# Shaping an antibody Fv against Q58102

The target was the protein with UniProt accession Q58102: LMDVHVLFSGGKDSSLSAVILKKLGYNPHLITINFGVIPSYKLAEETAKILGFKHKVITLDRKIVEKAADMIIEHKYPGPAIQYVHKTVLEILADEYSILADGTRRDDRVPKLSYSEIQSLEMRKNIQYITPLMGFGYKTLRHLASEFFILEEIKSGTKLSSDYEAEIRHILKERGESPEKYFPEHKQTRVVGLKKEI

The starting design was an antibody Fv: VH: EVQLVESGGGLVKPGGSLRLSCAASGFTFSDYYMSWVRQTPEKRLEWVAYISTSGSTIYFPDSVQGRFTISRDNAKNSLYLQMNSLRAEDTAVYYCAREPWYDSEYFDYWGQGTTVTVSS VL: DIVMTQTPLSLSVTPGQPASISCKSSQSLLHYQGKTYLNWYLQKPGQSPQLLIYEVSNRFSGVPDRFSGSGSGTDFTLKISRVEAEDVGVYYCMQSIQLPYTFGGGTKVEIK

The predicted pose of the binder on its target:
């Protein structure tokens, strides 16, 4: 079995990516990134146990998300900042792991590496970067997720979120900004159980 | 076929209470998020309550927060809205509405509605 | 709360003619991850609302292809290419990018 390291938030997309890679014969290792701002990784740890995959929290330099907050305040839009964080995380992990994956979807815009960015990352770091969900449309992904997972919706930006947004929202608050100005209070999904064996 | 049937509406005095029910059939009720949406006499639509599949996550707008509670019984395929401290402005037709899945933030099926009138 | 503004308030259309309904939101409905959370409903006389279009332009199951949605950001349009008698009713847009979900005030479509 080939080891693959999957960027993991505990949401449906990163969870489904791990399941698909397992079904394809990889050995998935889940990685949740934290920046030392808040312990946003705890629910991802719970979901990793539910899925039965090995899981690791990697704490990276808080300055990465400090810069993301700077970008949001300056540009009044979070997209470029989220993209910057994701690309930076991938660059750092690529120094350590030879096969990386995440939950990027075909209909995503941010975070999402372009074709040329993927080629550059793979060539410069001598790695493989796998996005298992890119070949599926929304209806197929919805169907697959509903076959495997029991899901719960939470508001985005709560301390229950394990994506980059939670820690960036916290930094914005520390700086006297209102995170809701930049990040809508949207619902996100979280995997809380399995419907069938992986 | 998907069916949602509301009941429990009626005439009530200000300050009173009512409990609305929604009976679901034709789909796996426990897989779906549910909401209550009301339509005022002026024909405005207002979302008034949300409940997750397990019932663990619940949301209300400020206009009804603290006065309404929402619950579900997945074994009975039933959704409930408890309305307390009713006001004249709560007069509306109340619909239960189904959200199909996570990521699918729209109401794909609505019940027929049940009328609540709050009047002295 | 996000304010949803529909125009016109009412529309009288000769059968077979096109109709167009505008919906404007007080802030962008585009989530930075790429989805736009704007939906359209029709309430026919004496009926409950029914879904027509989700996420700007996707027709719900069973909705005829004479209905189309378009737009981006804060400006959205529902078009009916050839209005039929069964299309009479009140059309509502709804945003679902954030809670509370909010609806437009409605556009009544009638046959001349």
């Amino acid at each position: 079995l080939m080891d693959v390291h999957v960027l993991f938030s505990g949401g449906k997309d990163s969870s489904l990516s791990a399941v698909i890679l397992k079904k394809l014969g990889y050995n998935p290792h889940l990685i949740t990134i934290n920046f030392g701002v808040i312990p946003s990784y705890k629910l991802a740890e719970e979901t990793a146990k539910i899925l039965g995959f090995k899981h690791k929290v990697i704490t990276l330099d808080r300055k990465i998300v400090e810069k993301a907050a700077d970008m949001i305040i300056e540009h009044k839009y979070p997209g470029p900042a989220i993209q910057y964080v994701h690309k930076t995380v991938l660059e750092i992990l690529a120094d350590e792991y030879s096969i990386l994956a995440d939950g990027t979807r075909r209909d995503d815009r941010v975070p999402k590496l372009s074709y040329s960015e993927i080629q550059s990352l793979e060539m410069r770091k001598n790695i493989q970067y796998i996005t298992p969900l890119m070949g599926f449309g929304y209806k197929t992904l919805r169907h697959l997720a509903s076959e495997f997972f029991i899901l719960e919706e939470i508001k985005s930006g709560t301390k229950l979120s394990s994506d980059y947004e939670a820690e960036i929202r916290h930094i914005l608050k520390e700086r006297g900004e209102s995170p809701e100005k930049y990040f809508p209070e949207h619902k996100q999904t979280r995997v809380v159980g399995l419907k069938k064996e992986i | 076929e998907v069916q949602l049937v509301e009941s429990g509406g009626g005439l009530v005095k200000p300050g009173g209470s009512l409990r609305l029910s929604c009976a679901a059939s034709g789909f796996t009720f426990s897989d779906y998020y549910m909401s209550w949406v009301r339509q005022t006499p002026e024909k405005r639509l207002e979302w008034v309550a949300y409940i997750s599949t397990s019932g663990s996550t619940i949301y209300f707008p400020d206009s009804v927060q603290g006065r309404f509670t929402i619950s579900r019984d997945n074994a009975k395929n039933s959704l409930y809205l408890q309305m307390n401290s009713l006001r004249a402005e709560d007069t509306a037709v109340y619909y239960c509405a189904r959200e199909p899945w996570y990521d699918s933030e729209y109401f794909d099926y609505w019940g027929q509605g049940t009328t609540v009138t709050v009047s002295s | 709360d996000i304010v949803m503004t529909q125009t016109p308030l009412s529309l009288s259309v000769t059968p077979g003619q096109p109709a167009s309904i505008s919906c404007k939101s007080s802030q962008s409905l585009l989530h930075y991850q790429g989805k736009t959370y704007l939906n359209w409903y029709l309430q026919k006389p004496g009926q409950s609302p029914q879904l027509l279009i989700y996420e700007v332009s996707n027709r719900f199951s069973g909705v005829p292809d004479r209905f189309s949605g378009s737009g981006s950001g804060t400006d959205f349009t529902l078009k009916i290419s050839r209005v039929e008698a069964e299309d009479v009713g009140v059309y509502y847009c709804m945003q679902s990018i954030q809670l509370p979900y909010t609806f437009g005030g409605g556009t009544k479509v009638e046959i001349k």

The site combined helical target residues such as K12, D13 and Y138, a strand running from I150 to K155, and loops around R105 and H186. Antibody residues are marked heavy or light, and numbering is sequential along each chain. Nothing was measured at the bench: both the structures and the effects on binding were computed.

## Step 1: heavy D31E/S52T

These swaps lengthened an acid in CDR-H1 and added a methyl group in CDR-H2. The starting design could not be placed reliably on the target, so the old contacts were unknown. The variant's predicted grip loosened, and the start remained the running best. With its placement also uncertain, no contact could explain the loss.

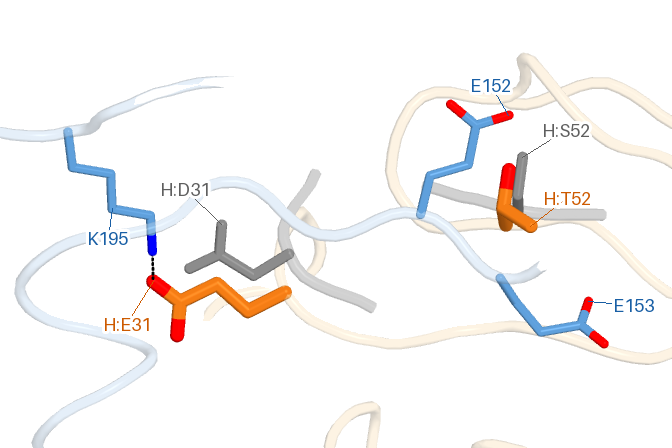
Heavy D31E/S52T is shown with target E152, E153 and K195, with old side chains in gray, new ones in orange and target residues in blue. The close-ups each come from a single predicted structure, whose polar contacts are dashed; the text follows the consensus of the predictions, so the two can differ.

## Step 2: heavy D103E

One methylene was added to a CDR-H3 aspartate whose partners were unknown. What this did to predicted binding was strengthen it greatly, and the variant became the running best.

In a now well-defined complex, heavy E103 formed salt bridges with target K12 and R105 and rested against K12 and Y138. Its extra reach probably helped it engage both basic residues, despite the nearby negative charge of target D13.

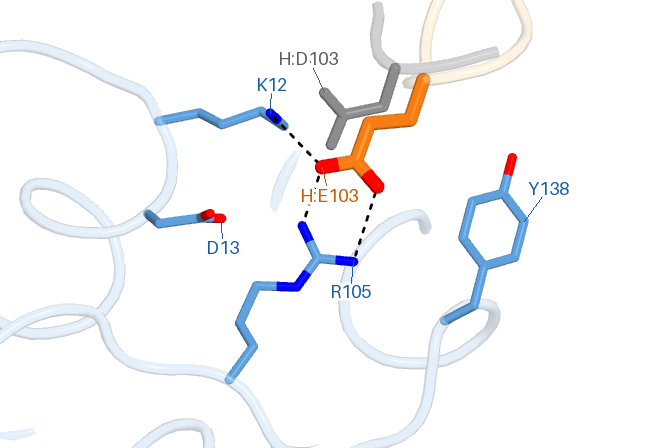
Heavy D103E is shown with target K12, D13, R105 and Y138.

## Step 3: heavy Y59S/E103D/E105W, light Y37H/L99D

Besides shortening the salt-bridging heavy E103, this step replaced heavy Y59, hydrogen-bonded to the target K155 backbone; heavy E105 and light Y37, both hydrogen-bonded to target H186; and light L99, which lay against target K187.

Honestly, the mutant looked like a large step backward in the predictions. It had no dependable placement, and with so many contacting residues changed, no single swap could be blamed.

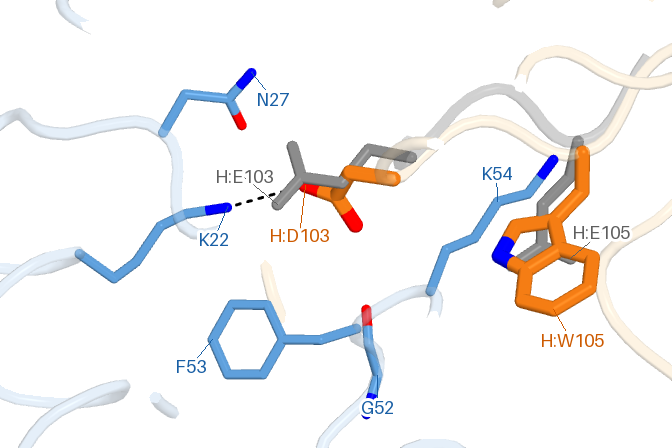
Heavy E103D/E105W is shown with target K22, N27, G52, F53 and K54, with the old binder laid onto the new pose.

## Step 4: heavy Y32E/S56R/Y102V, light Q33F/I97M

Heavy Y102 had nestled among target K12, Y138, R142 and A145. Light Q33 and I97 had made backbone hydrogen bonds to target R109 and H186, respectively. Heavy S56 had grazed target E152, and heavy Y32 had no regular partner.

The modelled grip loosened sharply, and the binding mode became unclear. Trading the broad ring of heavy Y102 for a small valine was a plausible cause, though it was not isolated.

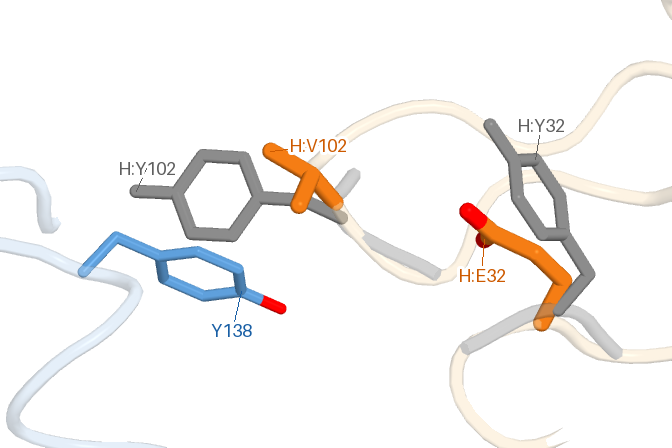
Heavy Y32E/Y102V is shown with target Y138, with the old binder laid onto the new pose.

## Step 5: heavy E103D, light S96G/Q98H

The glutamate bridging target K12 and R105 was shortened alongside two CDR-L3 swaps. Light S96 had brushed target H186, and light Q98 had leaned on E185.

The computed effect on binding was to weaken it greatly, and no clear orientation emerged. Undoing step 2 could have accounted for this, although glycine might also have made CDR-L3 floppier.

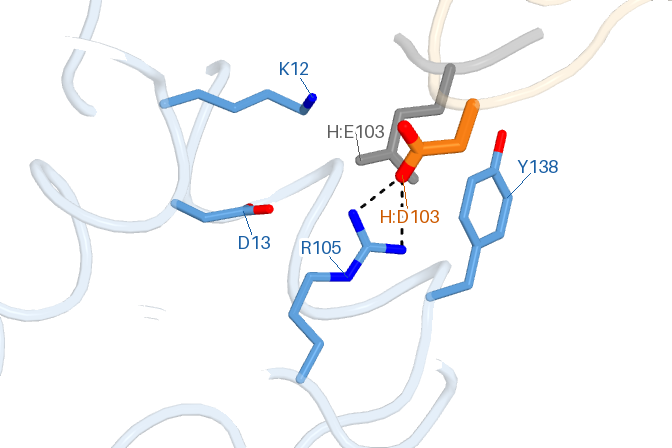
Heavy E103D is shown with target K12, D13, R105 and Y138.

## Step 6: heavy S54T/E103D, light L99M

The same shortening came with swaps at heavy S54, which had no lasting contact, and light L99, beside target K187. This mutant looked like a major setback for predicted binding. Again it could not be positioned with confidence, and the recurring heavy E103D was the likeliest cause.

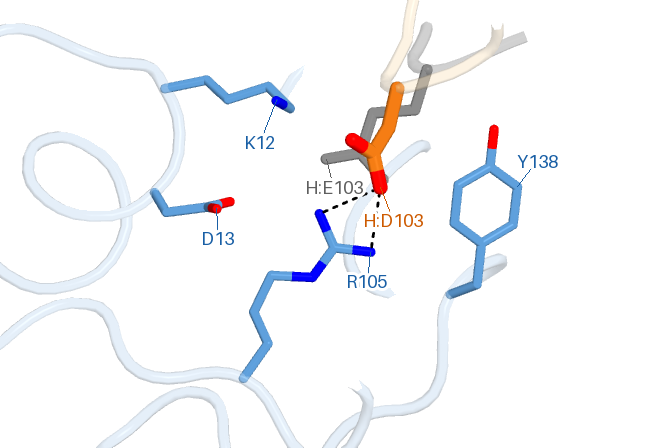
Heavy E103D is drawn alongside target K12, D13, R105 and Y138.

## Step 7: heavy E103D/S104E

Here the bridging acid was shortened while its neighbour, heavy S104, which had skimmed target Y138, became glutamate. The predicted grip loosened, leaving the step 2 design as the running best.

Heavy D103 kept both salt bridges, while heavy E104 hydrogen-bonded to target Y138 and paired with R142. The added acid may have helped hold the loop in place, but these contacts did not explain the decline.

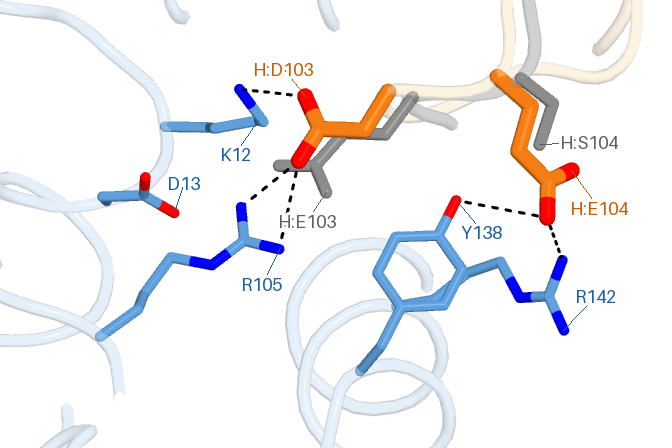
Heavy E103D/S104E is shown with target K12, D13, R105, Y138 and R142.

## Step 8: heavy Y50W/E103D/S104E, light K35R/E55K

The previous pair was joined by three more swaps. Heavy Y50, in CDR-H2, had hydrogen-bonded to target E153 and touched K187. Light K35 in CDR-L1 and light E55 in CDR-L2 had no consistent partners. What this set did to computed binding was strengthen it slightly, and all five swaps entered the running best.

Heavy W50 lay against target E153 and K187. Light R35, although near target R105, formed salt bridges with D107 and D108 and a hydrogen bond to the D107 backbone. Heavy D103 retained its bridges, heavy E104 touched target Y138, and light K55 stayed unengaged. Comparison with step 7 suggested that the three additions together supplied the gain, perhaps through the larger ring and arginine's ability to engage several oxygens.

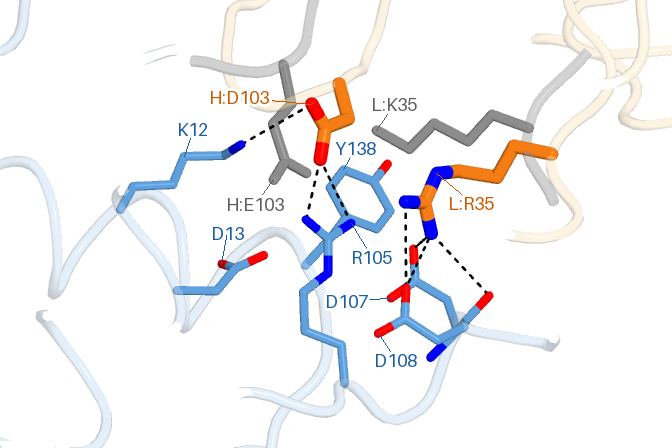
Heavy E103D and light K35R are shown with target K12, D13, R105, D107, D108 and Y138.

## Step 9: heavy S35N/S54R

Neither serine, in CDR-H1 and CDR-H2 respectively, had maintained contact with the target. Honestly, the modelled mutant looked like a wash, and it was not kept.

Heavy R54 reached target I150 and paired with E152, while heavy N35 found no partner. Meanwhile heavy D103 lost its bridge to target K12, so gains and losses may have cancelled.

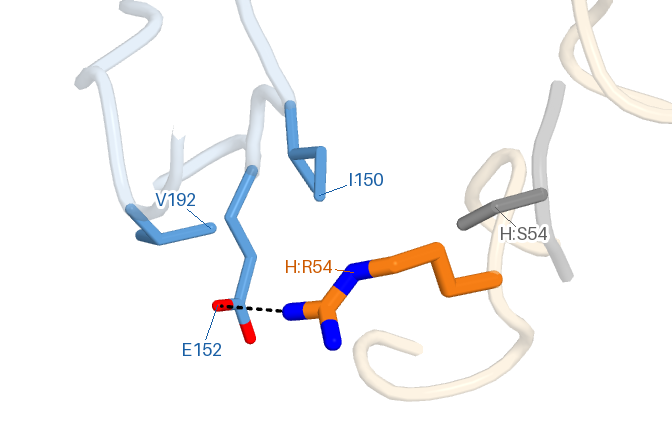
Heavy S54R is shown with target I150, E152 and V192.

## Step 10: heavy W50Y, light L30F

Heavy W50 had rested on target E153 and K187, and light L30, in CDR-L1, on target Y77. The variant's grip was predicted to loosen.

Light F30 touched both target Y77 and R109, but heavy Y50 hardly reached the tryptophan's partners, and heavy E105 lost a salt bridge to target K187. The larger indole probably filled this space better, although the phenylalanine could have shared the blame.

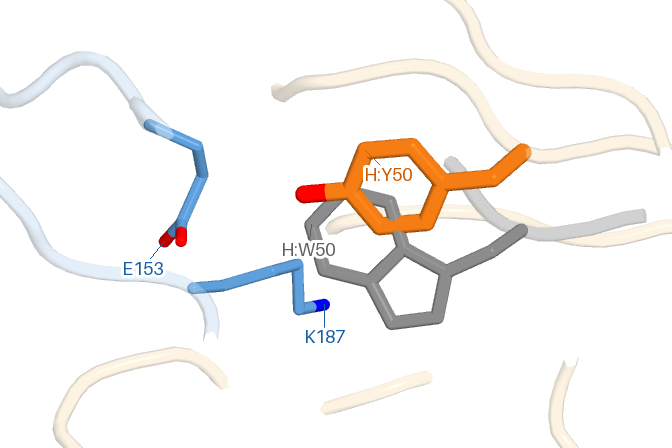
Heavy W50Y is shown with target E153 and K187.

## Step 11: heavy D103E, light Q27K

Heavy D103 had bridged target K12 and R105, while light Q27, in CDR-L1, had only grazed target E180. What the pair did to modelled binding was weaken it, so the step 8 design stood.

Light K27 hydrogen-bonded to the target E180 backbone. Heavy E103 paired with target R105 but missed K12 and approached the acidic D107, and heavy W101 lost contact with target A145 and S146. Glutamate's value apparently depended on where its charge settled, though the lysine's effect could not be separated.

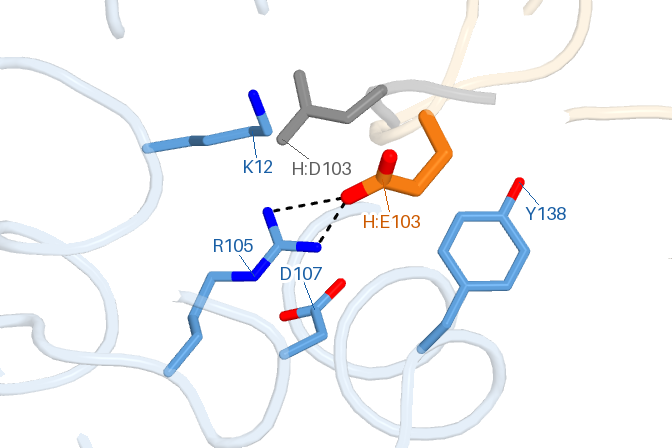
Heavy D103E is shown with target K12, R105, D107 and Y138.

## Step 12: heavy S52N/S54R/D103E

The bridging aspartate was lengthened together with swaps at heavy S52, in faint contact with target E153, and the unengaged heavy S54. In the predictions, this mutant looked like a large improvement, and it became the running best.

Heavy N52 hydrogen-bonded to target E153. Heavy R54 lay along target I150 and hydrogen-bonded to the L151 backbone, while heavy E103 bridged both target K12 and R105. The longer CDR-H2 side chains probably fastened the antibody to the strand. Since the other two swaps had appeared without benefit in steps 9 and 11, the asparagine or the combination seemed important.

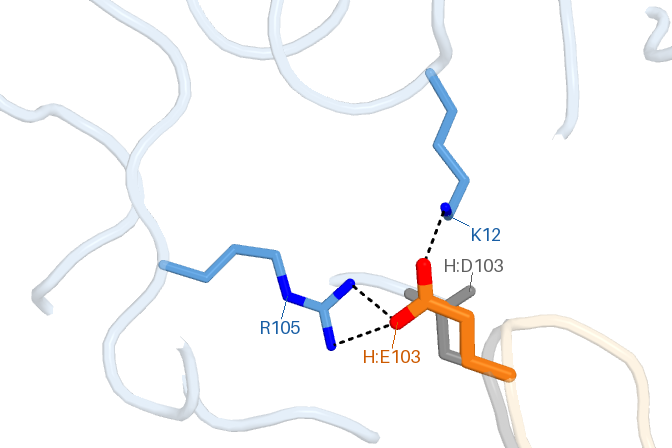
Heavy D103E is shown with target K12 and R105.

## Step 13: heavy N52S/T57N/E103D

Heavy N52 had bonded to target E153, heavy T57 had brushed target E152 and E153, and heavy E103 had held both salt bridges. The computed grip loosened greatly.

Heavy S52 lost hold of the target, and light R35 lost its hydrogen bond to the target D107 backbone. Heavy N57 reached the target E153 backbone, and heavy D103 kept both bridges. Losing the asparagine at heavy 52 was thus a plausible cause, perhaps compounded by the shorter acid.

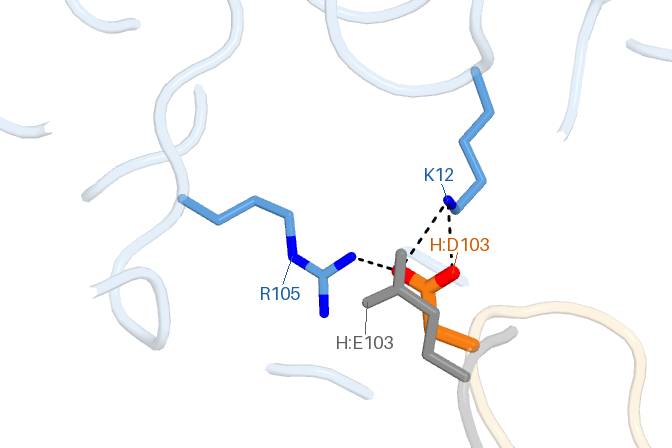
Heavy E103D is shown with target K12 and R105.

## Step 14: heavy N52S/R54K/E103D

The same two reversions accompanied a swap of heavy R54, which had engaged target I150 and L151. Their joint effect on predicted binding was to weaken it severely.

Heavy K54 still touched target I150 but lacked the backbone hydrogen bond. Heavy S52 disengaged, and heavy D103 made only glancing contact with target R105. The hold on both the strand and the basic pair appeared to have slipped.

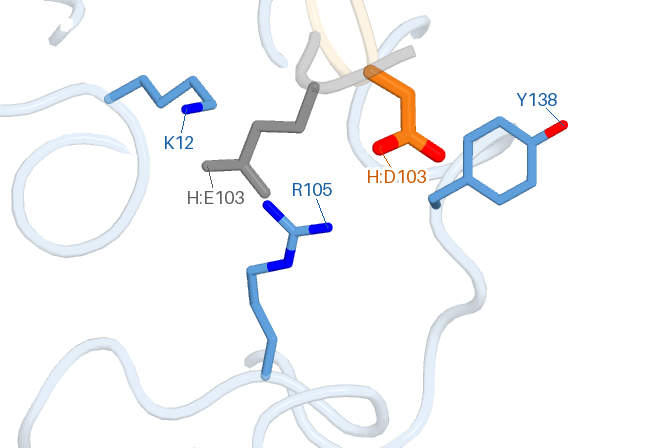
Heavy E103D is shown with target K12, R105 and Y138.

## What this target wanted

The best design overall came from step 12: VH: EVQLVESGGGLVKPGGSLRLSCAASGFTFSDYYMSWVRQTPEKRLEWVAWINTRGSTIYFPDSVQGRFTISRDNAKNSLYLQMNSLRAEDTAVYYCAREPWYEEEYFDYWGQGTTVTVSS VL: DIVMTQTPLSLSVTPGQPASISCKSSQSLLHYQGRTYLNWYLQKPGQSPQLLIYKVSNRFSGVPDRFSGSGSGTDFTLKISRVEAEDVGVYYCMQSIQLPYTFGGGTKVEIK

It carried heavy Y50W/S52N/S54R/D103E/S104E and light K35R/E55K, and was predicted to bind far better than the start.

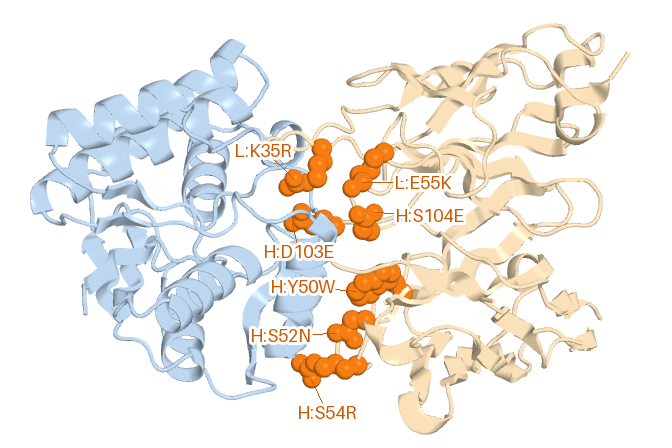
The final complex is shown with the target in pale blue, the binder in pale orange and side chains that differ from the start as orange spheres.

The predictions favored a glutamate at heavy 103 placed to reach both target K12 and R105; this was the only swap tested alone. Along the target's I150 to E153 strand, they favored designs with a large aromatic at heavy 50, a hydrogen-bonding amide at heavy 52 and arginine at heavy 54. Arginine at light 35 complemented target D107 and D108.

Unchanged residues carried much of the modelled interface. The rings of heavy W101 and Y102 covered the surface around target K12 and R142, and light Y32 sat among target Y77, P78, I82 and F183. The acids heavy E99 and E105 paired with target K187, while light H31, Y37 and I97 met target H186.

The predictions disfavored most combinations that shortened heavy 103, as well as those that shrank heavy 50, 52 or 102 or replaced several partners of target H186 and K187 at once. New contacts were generally a poor trade when they came at the expense of these anchors.